Scientist: The target is the Dicer dsRNA-binding fold domain-containing protein of durum wheat: MTEVTNSSCFGDGDQSITNRKKLREALLRQCKELDLICHGAHWILPRYTVLPSVSDGMYHASVRLRCLDFDMSLTGGLRPTPYEAKCSAAANMILELHKKAEEQEE

The starting antibody Fv, numbered sequentially along each chain, is: VH: EVQLVQSGPEVKKPGASIKVSCRASGYTFTNYKMTWVRQAPGQGLEWMGWILMGFGKTNSAQKFQGRVTMTTDTSTSTAYMEVRSLRSDDTAVYYCARPPGPIYPNDLFEYWGQGTLVTVSS VL: DIVMTQSPLSLPVTLGQPASISCRSSRGLLNKKGNTYLNWFQQRPGQSPRRLIHNVSNRDSGVPDRFSGSGSRTDFTLKISRVEAEDVGVYYCMQRRRGRWTFGQGTKVEIK

Backbone model:
Amino acid sequence: MTEVTNSSCFGDGDQSITNRKKLREALLRQCKELDLICHGAHWILPRYTVLPSVSDGMYHASVRLRCLDFDMSLTGGLRPTPYEAKCSAAANMILELHKKAEEQEE
Amino acid sequence: EVQLVQSGPEVKKPGASIKVSCRASGYTFTNYKMTWVRQAPGQGLEWMGWILMGFGKTNSAQKFQGRVTMTTDTSTSTAYMEVRSLRSDDTAVYYCARPPGPIYPNDLFEYWGQGTLVTVSS
Amino acid sequence: DIVMTQSPLSLPVTLGQPASISCRSSRGLLNKKGNTYLNWFQQRPGQSPRRLIHNVSNRDSGVPDRFSGSGSRTDFTLKISRVEAEDVGVYYCMQRRRGRWTFGQGTKVEIK
């Protein structure tokens, strides 16, 4: 017999739980990555504001990035924890930095 | 250490599709482009396109628009490149490459996968 | 898209002698910020491509100093000051303006 059938939710969910953990870890790295980008560019580190959403215990954050050439604030998505909300905002700022870099290559 | 490991060689018939994978490790892959380049036997290098990994933004050569789809799976740090409606002249080695990220001022390195031979024959 | 034209396409060389490869673009490669996005790649037999030089003249880490790049606008040159046996392979110029890559046809370097 070449096939094993799982009889429990936990057996089938191990890969799914591992994938969700990897996605969360990838998001959480975005806060650290934005700090590294600012440090390497000799910019002031990002400043965050985190607020609870009025609904069901979620959070959203904004991040402000200020340097000689620009001063920008962006908001991330709703996330279950304040730190994930910060990193969602960091991810949006990183995407914006990619857009600015592409404009400069033109 | 940065590594790009591609899926193994494949043989396909004309009209089929091929999906080549490129698994990234050793860096924060979501903040870099993954670039796809192919090389037909005995021929030069041909750029196919890139995907900005964690954000899904793409750009592709006009020759491949409509036939090529580039995607990612963030949970497995893997880029995919699919060519549909294969023809015999799609026989090539397909490479993934990670150019330096322009938002990282100290990262000047470029990395290449080992290549994936795709043979299209009847 | 920008067309990249290399010459020669085949370059037999004697060990220890210099080699020179030319690359011409169909349009100027200088952008508004003063950068020229012209790269050189080496592909040894049976291997993946390797970038040697970026932005005209900057050697990548681990590239021997016998390799040098020069040029401006539309005309670019890769030089190998003293060819070694390990330098056998195909060399490509590549431009990447507006995020779109195009390669030259390649120059096959071999020892005669």

Colleague: All structures and outcomes here come from prediction, with no binding measured.

Scientist: Heavy-chain Phe55, in CDR-H2, rests against the target's Ala91, Ile94 and Leu95. Does valine in its place raise, lower or preserve predicted binding?

Colleague: It lowers it sharply, and no reliable pose emerges. Valine is probably too short to cover that hydrophobic helix face.

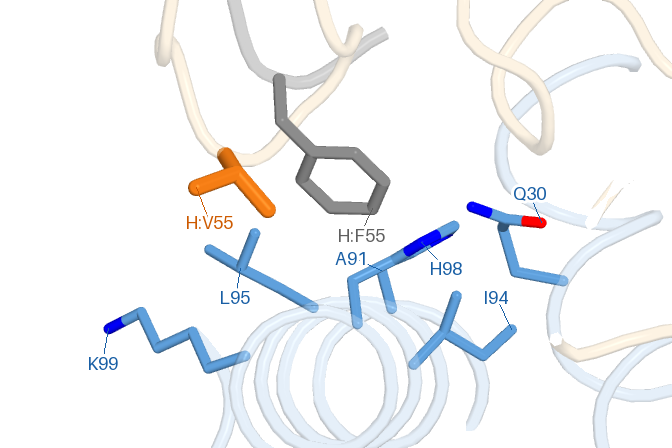
Valine in place of heavy-chain Phe55, overlaid on the earlier pose near target Ala91, Ile94 and Leu95, with the old side chain gray, the new orange and target residues blue. The close-ups each come from a single predicted structure, whose polar contacts are dashed; the description keeps to bonds found in a majority of the models.

Scientist: Heavy-chain Tyr104, in CDR-H3, hydrogen-bonds to target Glu33 and packs against it and Ile37. Would tryptophan be a predicted gain or loss?

Colleague: A large loss, leaving the placement uncertain. Tryptophan is bulkier and lacks the hydroxyl that likely suits Glu33.

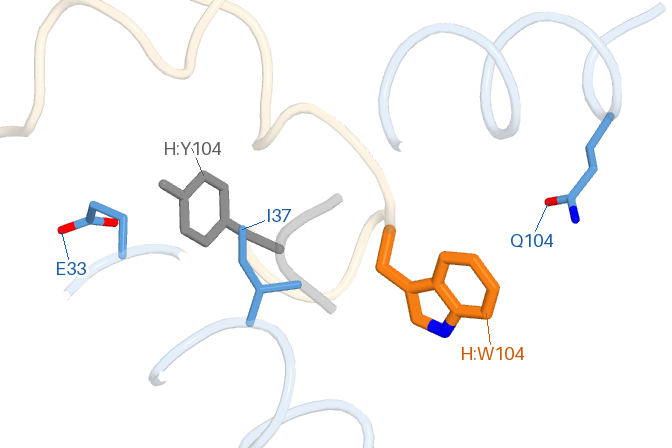
Tryptophan in place of heavy-chain Tyr104, overlaid on the earlier pose near target Glu33 and Ile37.

Scientist: Heavy-chain Asn31, in CDR-H1, touches target Ile94 and hydrogen-bonds to Gln30 and, through backbone, His98. With isoleucine there, would predicted binding stay the same?

Colleague: No, it would fall steeply, with no dependable pose. Isoleucine's side chain cannot hydrogen-bond, which may explain it.

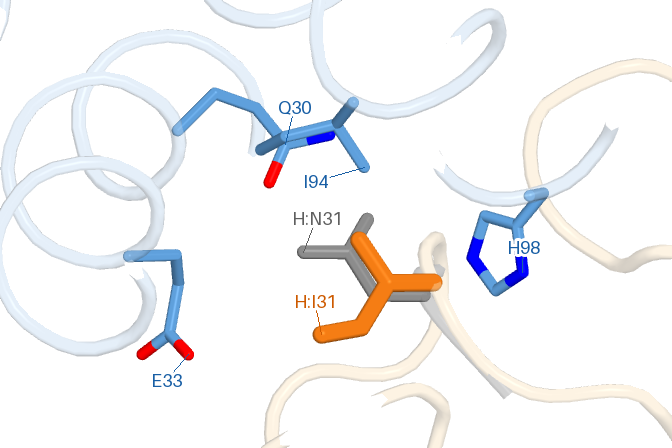
Isoleucine in place of heavy-chain Asn31, overlaid on the earlier pose near target Gln30, Ile94 and His98.

Scientist: Heavy-chain Pro102, in CDR-H3, leans on target Ala101. What does glycine do to predicted binding?

Colleague: It lowers it greatly, and the complex is uncertain. Glycine may leave the loop too flexible.

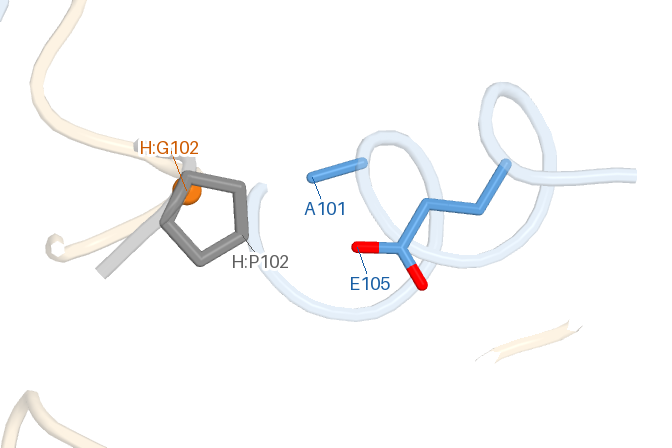
Glycine in place of heavy-chain Pro102, near target Ala101 and Glu105.

Scientist: Is leucine in place of heavy-chain Phe55, on that hydrophobic patch, a gain or a loss?

Colleague: A predicted loss. The pose shifts, and leucine meets target Leu95 and Lys99, leaving Ala91 and Ile94. Heavy-chain Thr30 gains a hydrogen bond to target Gln30, but heavy-chain Lys57 loses its salt bridge to target Glu102. Hydrophobicity alone seems insufficient.

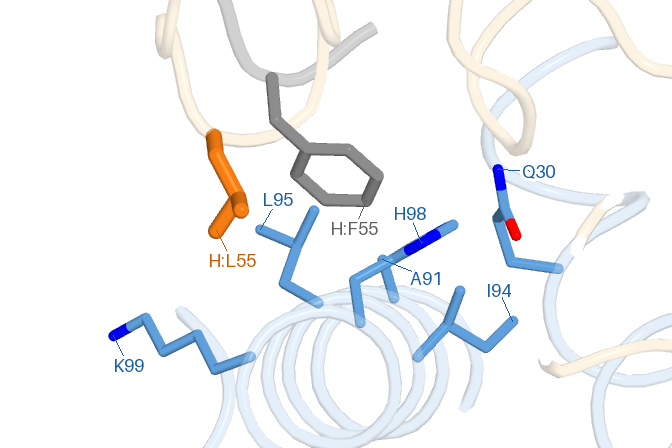
Leucine in place of heavy-chain Phe55, near target Ile94, Leu95 and Lys99.

Scientist: If lysine in place of heavy-chain Phe55 were the only difference from the baseline, would predicted binding hold?

Colleague: No, it would drop heavily, without a trustworthy pose. Burying a charge against nonpolar residues is probably costly.

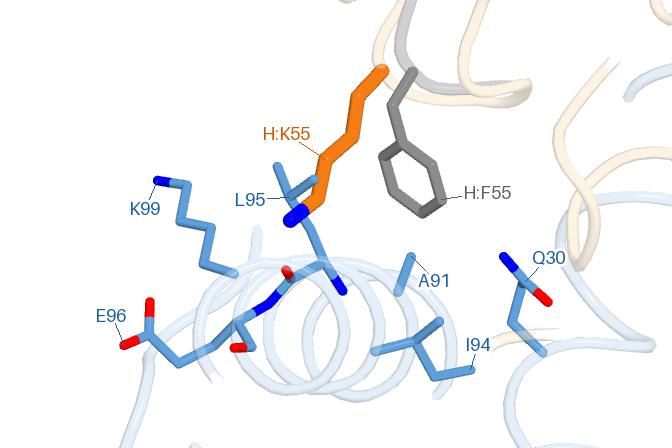
Lysine in place of heavy-chain Phe55, overlaid on the earlier pose near target Ile94, Leu95 and Glu96.

Scientist: Does tyrosine in place of heavy-chain Phe55 raise, lower or preserve predicted binding?

Colleague: It lowers it sharply, with no convincing pose. The ring remains, so the patch may have no room or partner for the hydroxyl.

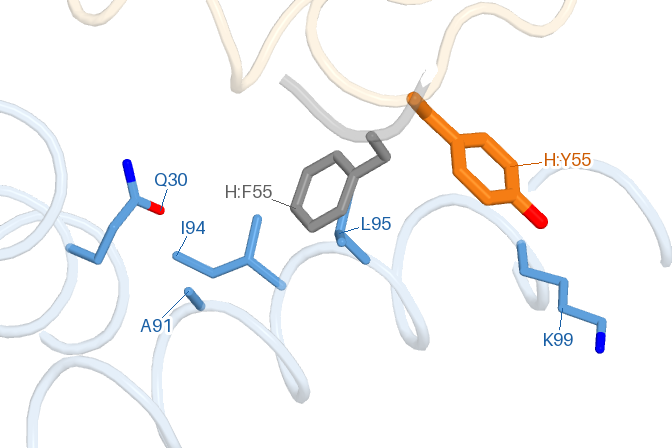
Tyrosine in place of heavy-chain Phe55, near target Ala91, Ile94 and Leu95.

Scientist: Would tyrosine in place of heavy-chain Asn31, the partner of target Gln30, be a gain or a loss?

Colleague: A large predicted loss, with the placement unresolved. The ring is probably too big for a spot that fits a small amide.

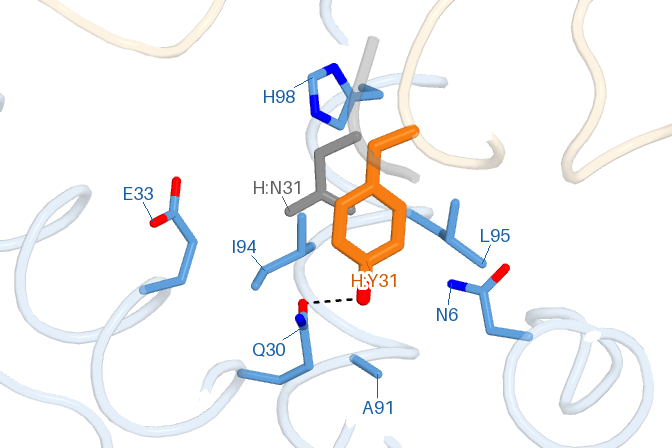
Tyrosine in place of heavy-chain Asn31, near target Gln30, Ile94 and His98.

Scientist: With serine in place of heavy-chain Pro102, against target Ala101, would predicted binding stay the same?

Colleague: No, it would increase, and this variant becomes the baseline. Serine only grazes target His98 and Ala101, so contacts don't explain the gain. Perhaps it relaxes the loop without glycine's floppiness.

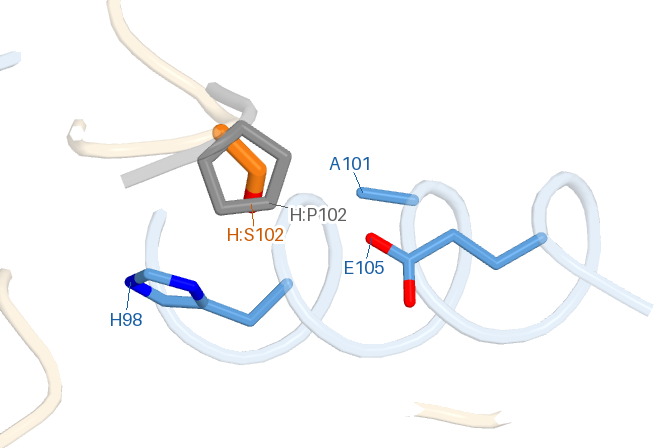
Serine in place of heavy-chain Pro102, near target His98 and Ala101.

Scientist: On that baseline, what does aspartate in place of heavy-chain Asn31 do to predicted binding?

Colleague: It lowers it greatly, and no firm pose appears. Aspartate has a similar shape, but lacks the amide's hydrogen-bond donor and may be repelled by target Glu33.

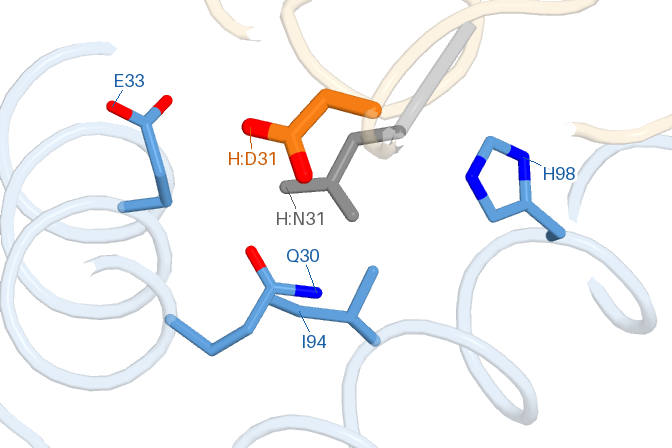
Aspartate in place of heavy-chain Asn31, overlaid on the earlier pose near target Gln30 and Glu33.

Scientist: Is isoleucine in place of heavy-chain Asn31 a gain or a loss now that heavy-chain Ser102 is present?

Colleague: A large predicted loss, again without a reliable pose. The neutral amide still appears necessary.

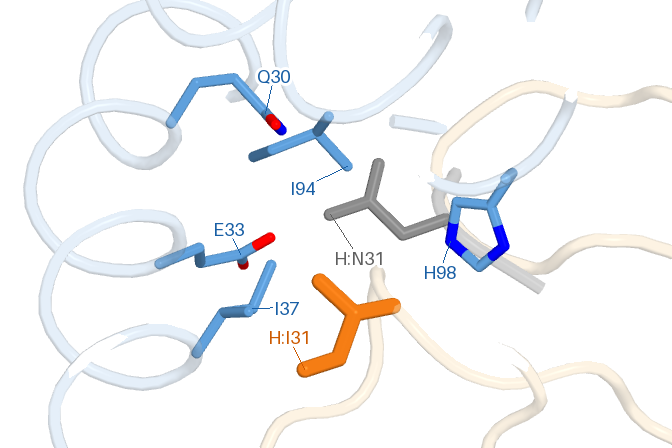
Isoleucine in place of heavy-chain Asn31, near target Gln30, Ile94 and His98.

Scientist: Light-chain Tyr37, in CDR-L1, lies against target Glu105. With arginine there, would predicted binding be unchanged?

Colleague: No, it would rise, so the edit joins the baseline. Arginine keeps the packing and adds a salt bridge to Glu105, the likely benefit, although light-chain Arg96 loses its own. Light-chain Asn31 gains a hydrogen bond to Glu105. Target Gln104 now packs against that asparagine instead of light-chain Lys33, and forms a backbone hydrogen bond with light-chain Lys32.

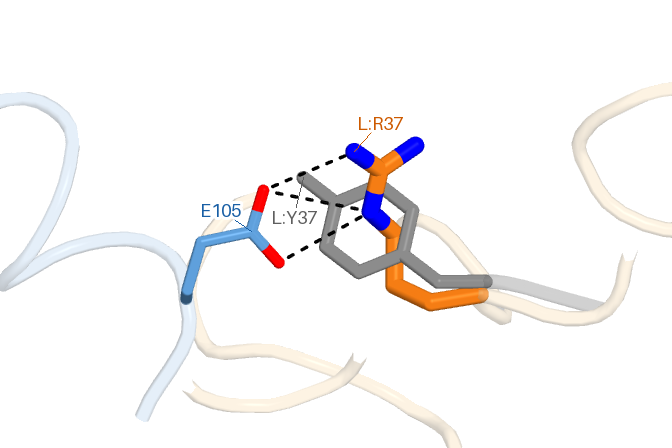
Arginine in place of light-chain Tyr37, near target Glu105.

Scientist: Does lysine in place of light-chain Arg37, now paired with target Glu105, raise, lower or preserve predicted binding?

Colleague: It lowers it. Lysine hardly reaches Glu105, heavy-chain Lys33 loses its salt bridge to target Glu102, and light-chain Asn31 stops packing against target Gln104. Arginine's length and broad charged tip probably matter beyond charge alone.

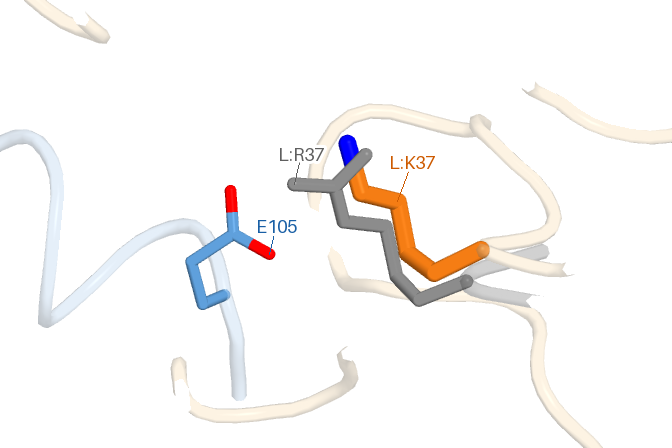
Lysine in place of light-chain Arg37, near target Glu105.

Scientist: In this baseline, heavy-chain Phe55 also touches target Phe10. Would histidine there be a gain or a loss?

Colleague: A large predicted loss. Histidine keeps only target Leu95. Heavy-chain Asn31 lets go of target Gln30 and Ile94, and heavy-chain Pro105 of target Gly40. A smaller, polar ring seems a poor match for the patch.

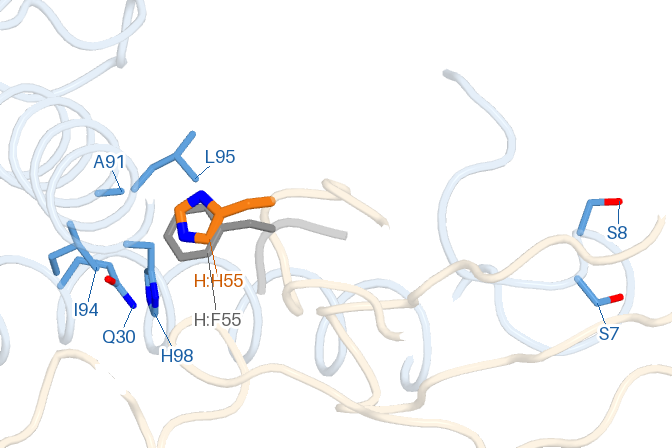
Histidine in place of heavy-chain Phe55, near target Ala91, Ile94 and Leu95.

Scientist: With valine in place of heavy-chain Tyr104, against target Glu33 and Ile37, would predicted binding stay the same?

Colleague: No, it would decrease. Valine merely brushes Ile37 and misses Glu33. Heavy-chain Ser102 gains a hydrogen bond to target His98, but heavy-chain framework residues Thr74 and Ser75 lose their contacts with target Leu23 and Asn19. Tyrosine's reach and hydroxyl likely both count.

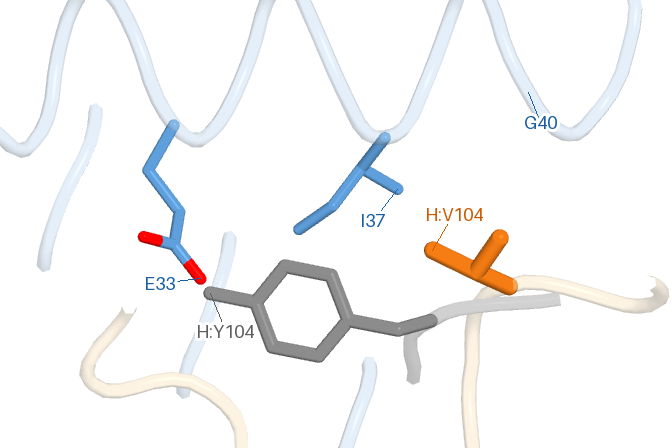
Valine in place of heavy-chain Tyr104, near target Glu33 and Ile37.

Scientist: What does asparagine in place of heavy-chain Phe55 do to predicted binding?

Colleague: It lowers it sharply. Only the contact with target Leu95 survives, presumably because a small polar group cannot cover the nonpolar surface.

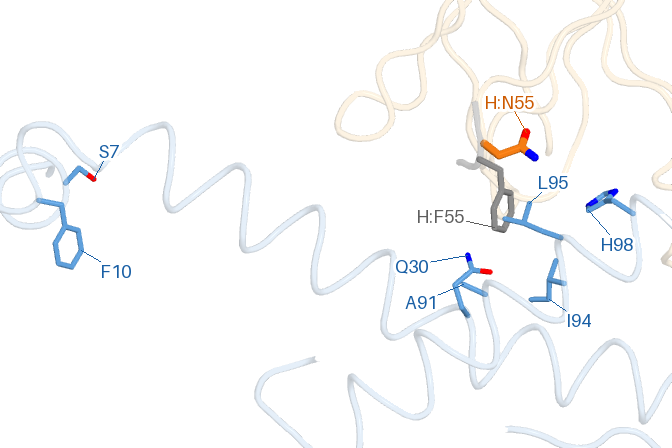
Asparagine in place of heavy-chain Phe55, near target Phe10, Ile94 and Leu95.

Scientist: Heavy-chain Thr28, in CDR-H1, packs against target Arg29 and Glu33 and hydrogen-bonds to the latter. Is alanine a gain or a loss?

Colleague: A predicted gain, and it is kept. Alanine touches both residues without the hydrogen bond. The contacts don't explain the improvement, though an exposed hydrogen bond may be worth little.

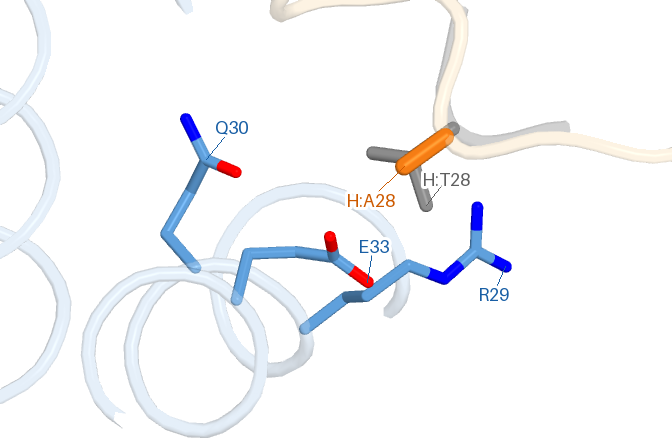
Alanine in place of heavy-chain Thr28, near target Arg29 and Glu33.

Scientist: Which design is best overall?

Colleague: The one with heavy-chain Ala28 and Ser102 and light-chain Arg37. It is predicted to be far better than the start, with a confidently modelled interface: VH: EVQLVQSGPEVKKPGASIKVSCRASGYAFTNYKMTWVRQAPGQGLEWMGWILMGFGKTNSAQKFQGRVTMTTDTSTSTAYMEVRSLRSDDTAVYYCARPPGSIYPNDLFEYWGQGTLVTVSS VL: DIVMTQSPLSLPVTLGQPASISCRSSRGLLNKKGNTRLNWFQQRPGQSPRRLIHNVSNRDSGVPDRFSGSGSRTDFTLKISRVEAEDVGVYYCMQRRRGRWTFGQGTKVEIK

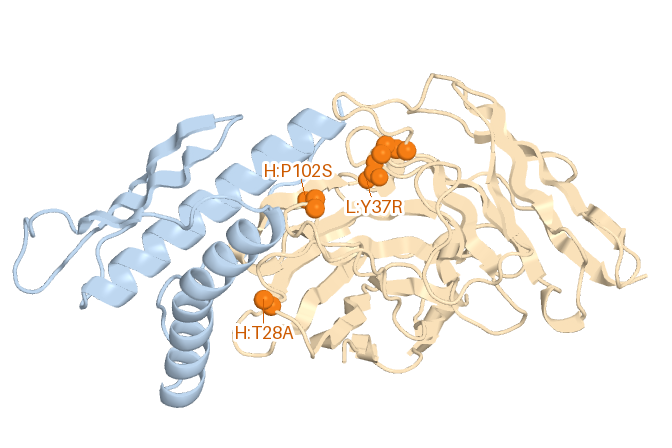
The final complex, with the target pale blue, the binder pale orange and the changed side chains as orange spheres.

Scientist: What does this target want from a binder?

Colleague: The predictions favor phenylalanine at heavy-chain 55 against target Phe10, Ala91, Ile94 and Leu95, a small neutral amide at heavy-chain 31 beside target Gln30, and tyrosine at heavy-chain 104 for target Glu33 and Ile37. The target's acidic end suits positive partners: arginine at light-chain 37 for Glu105, and the unedited heavy-chain Lys33 and Lys57 for Glu102. Small residues do well at heavy-chain 28 and 102, specifically alanine and serine.

In the heavy chain, they disfavor smaller, polar or charged replacements at 55, bulk, hydrophobicity or negative charge at 31, tryptophan or valine at 104, and glycine at 102. At light-chain 37, lysine is not expected to stand in for arginine.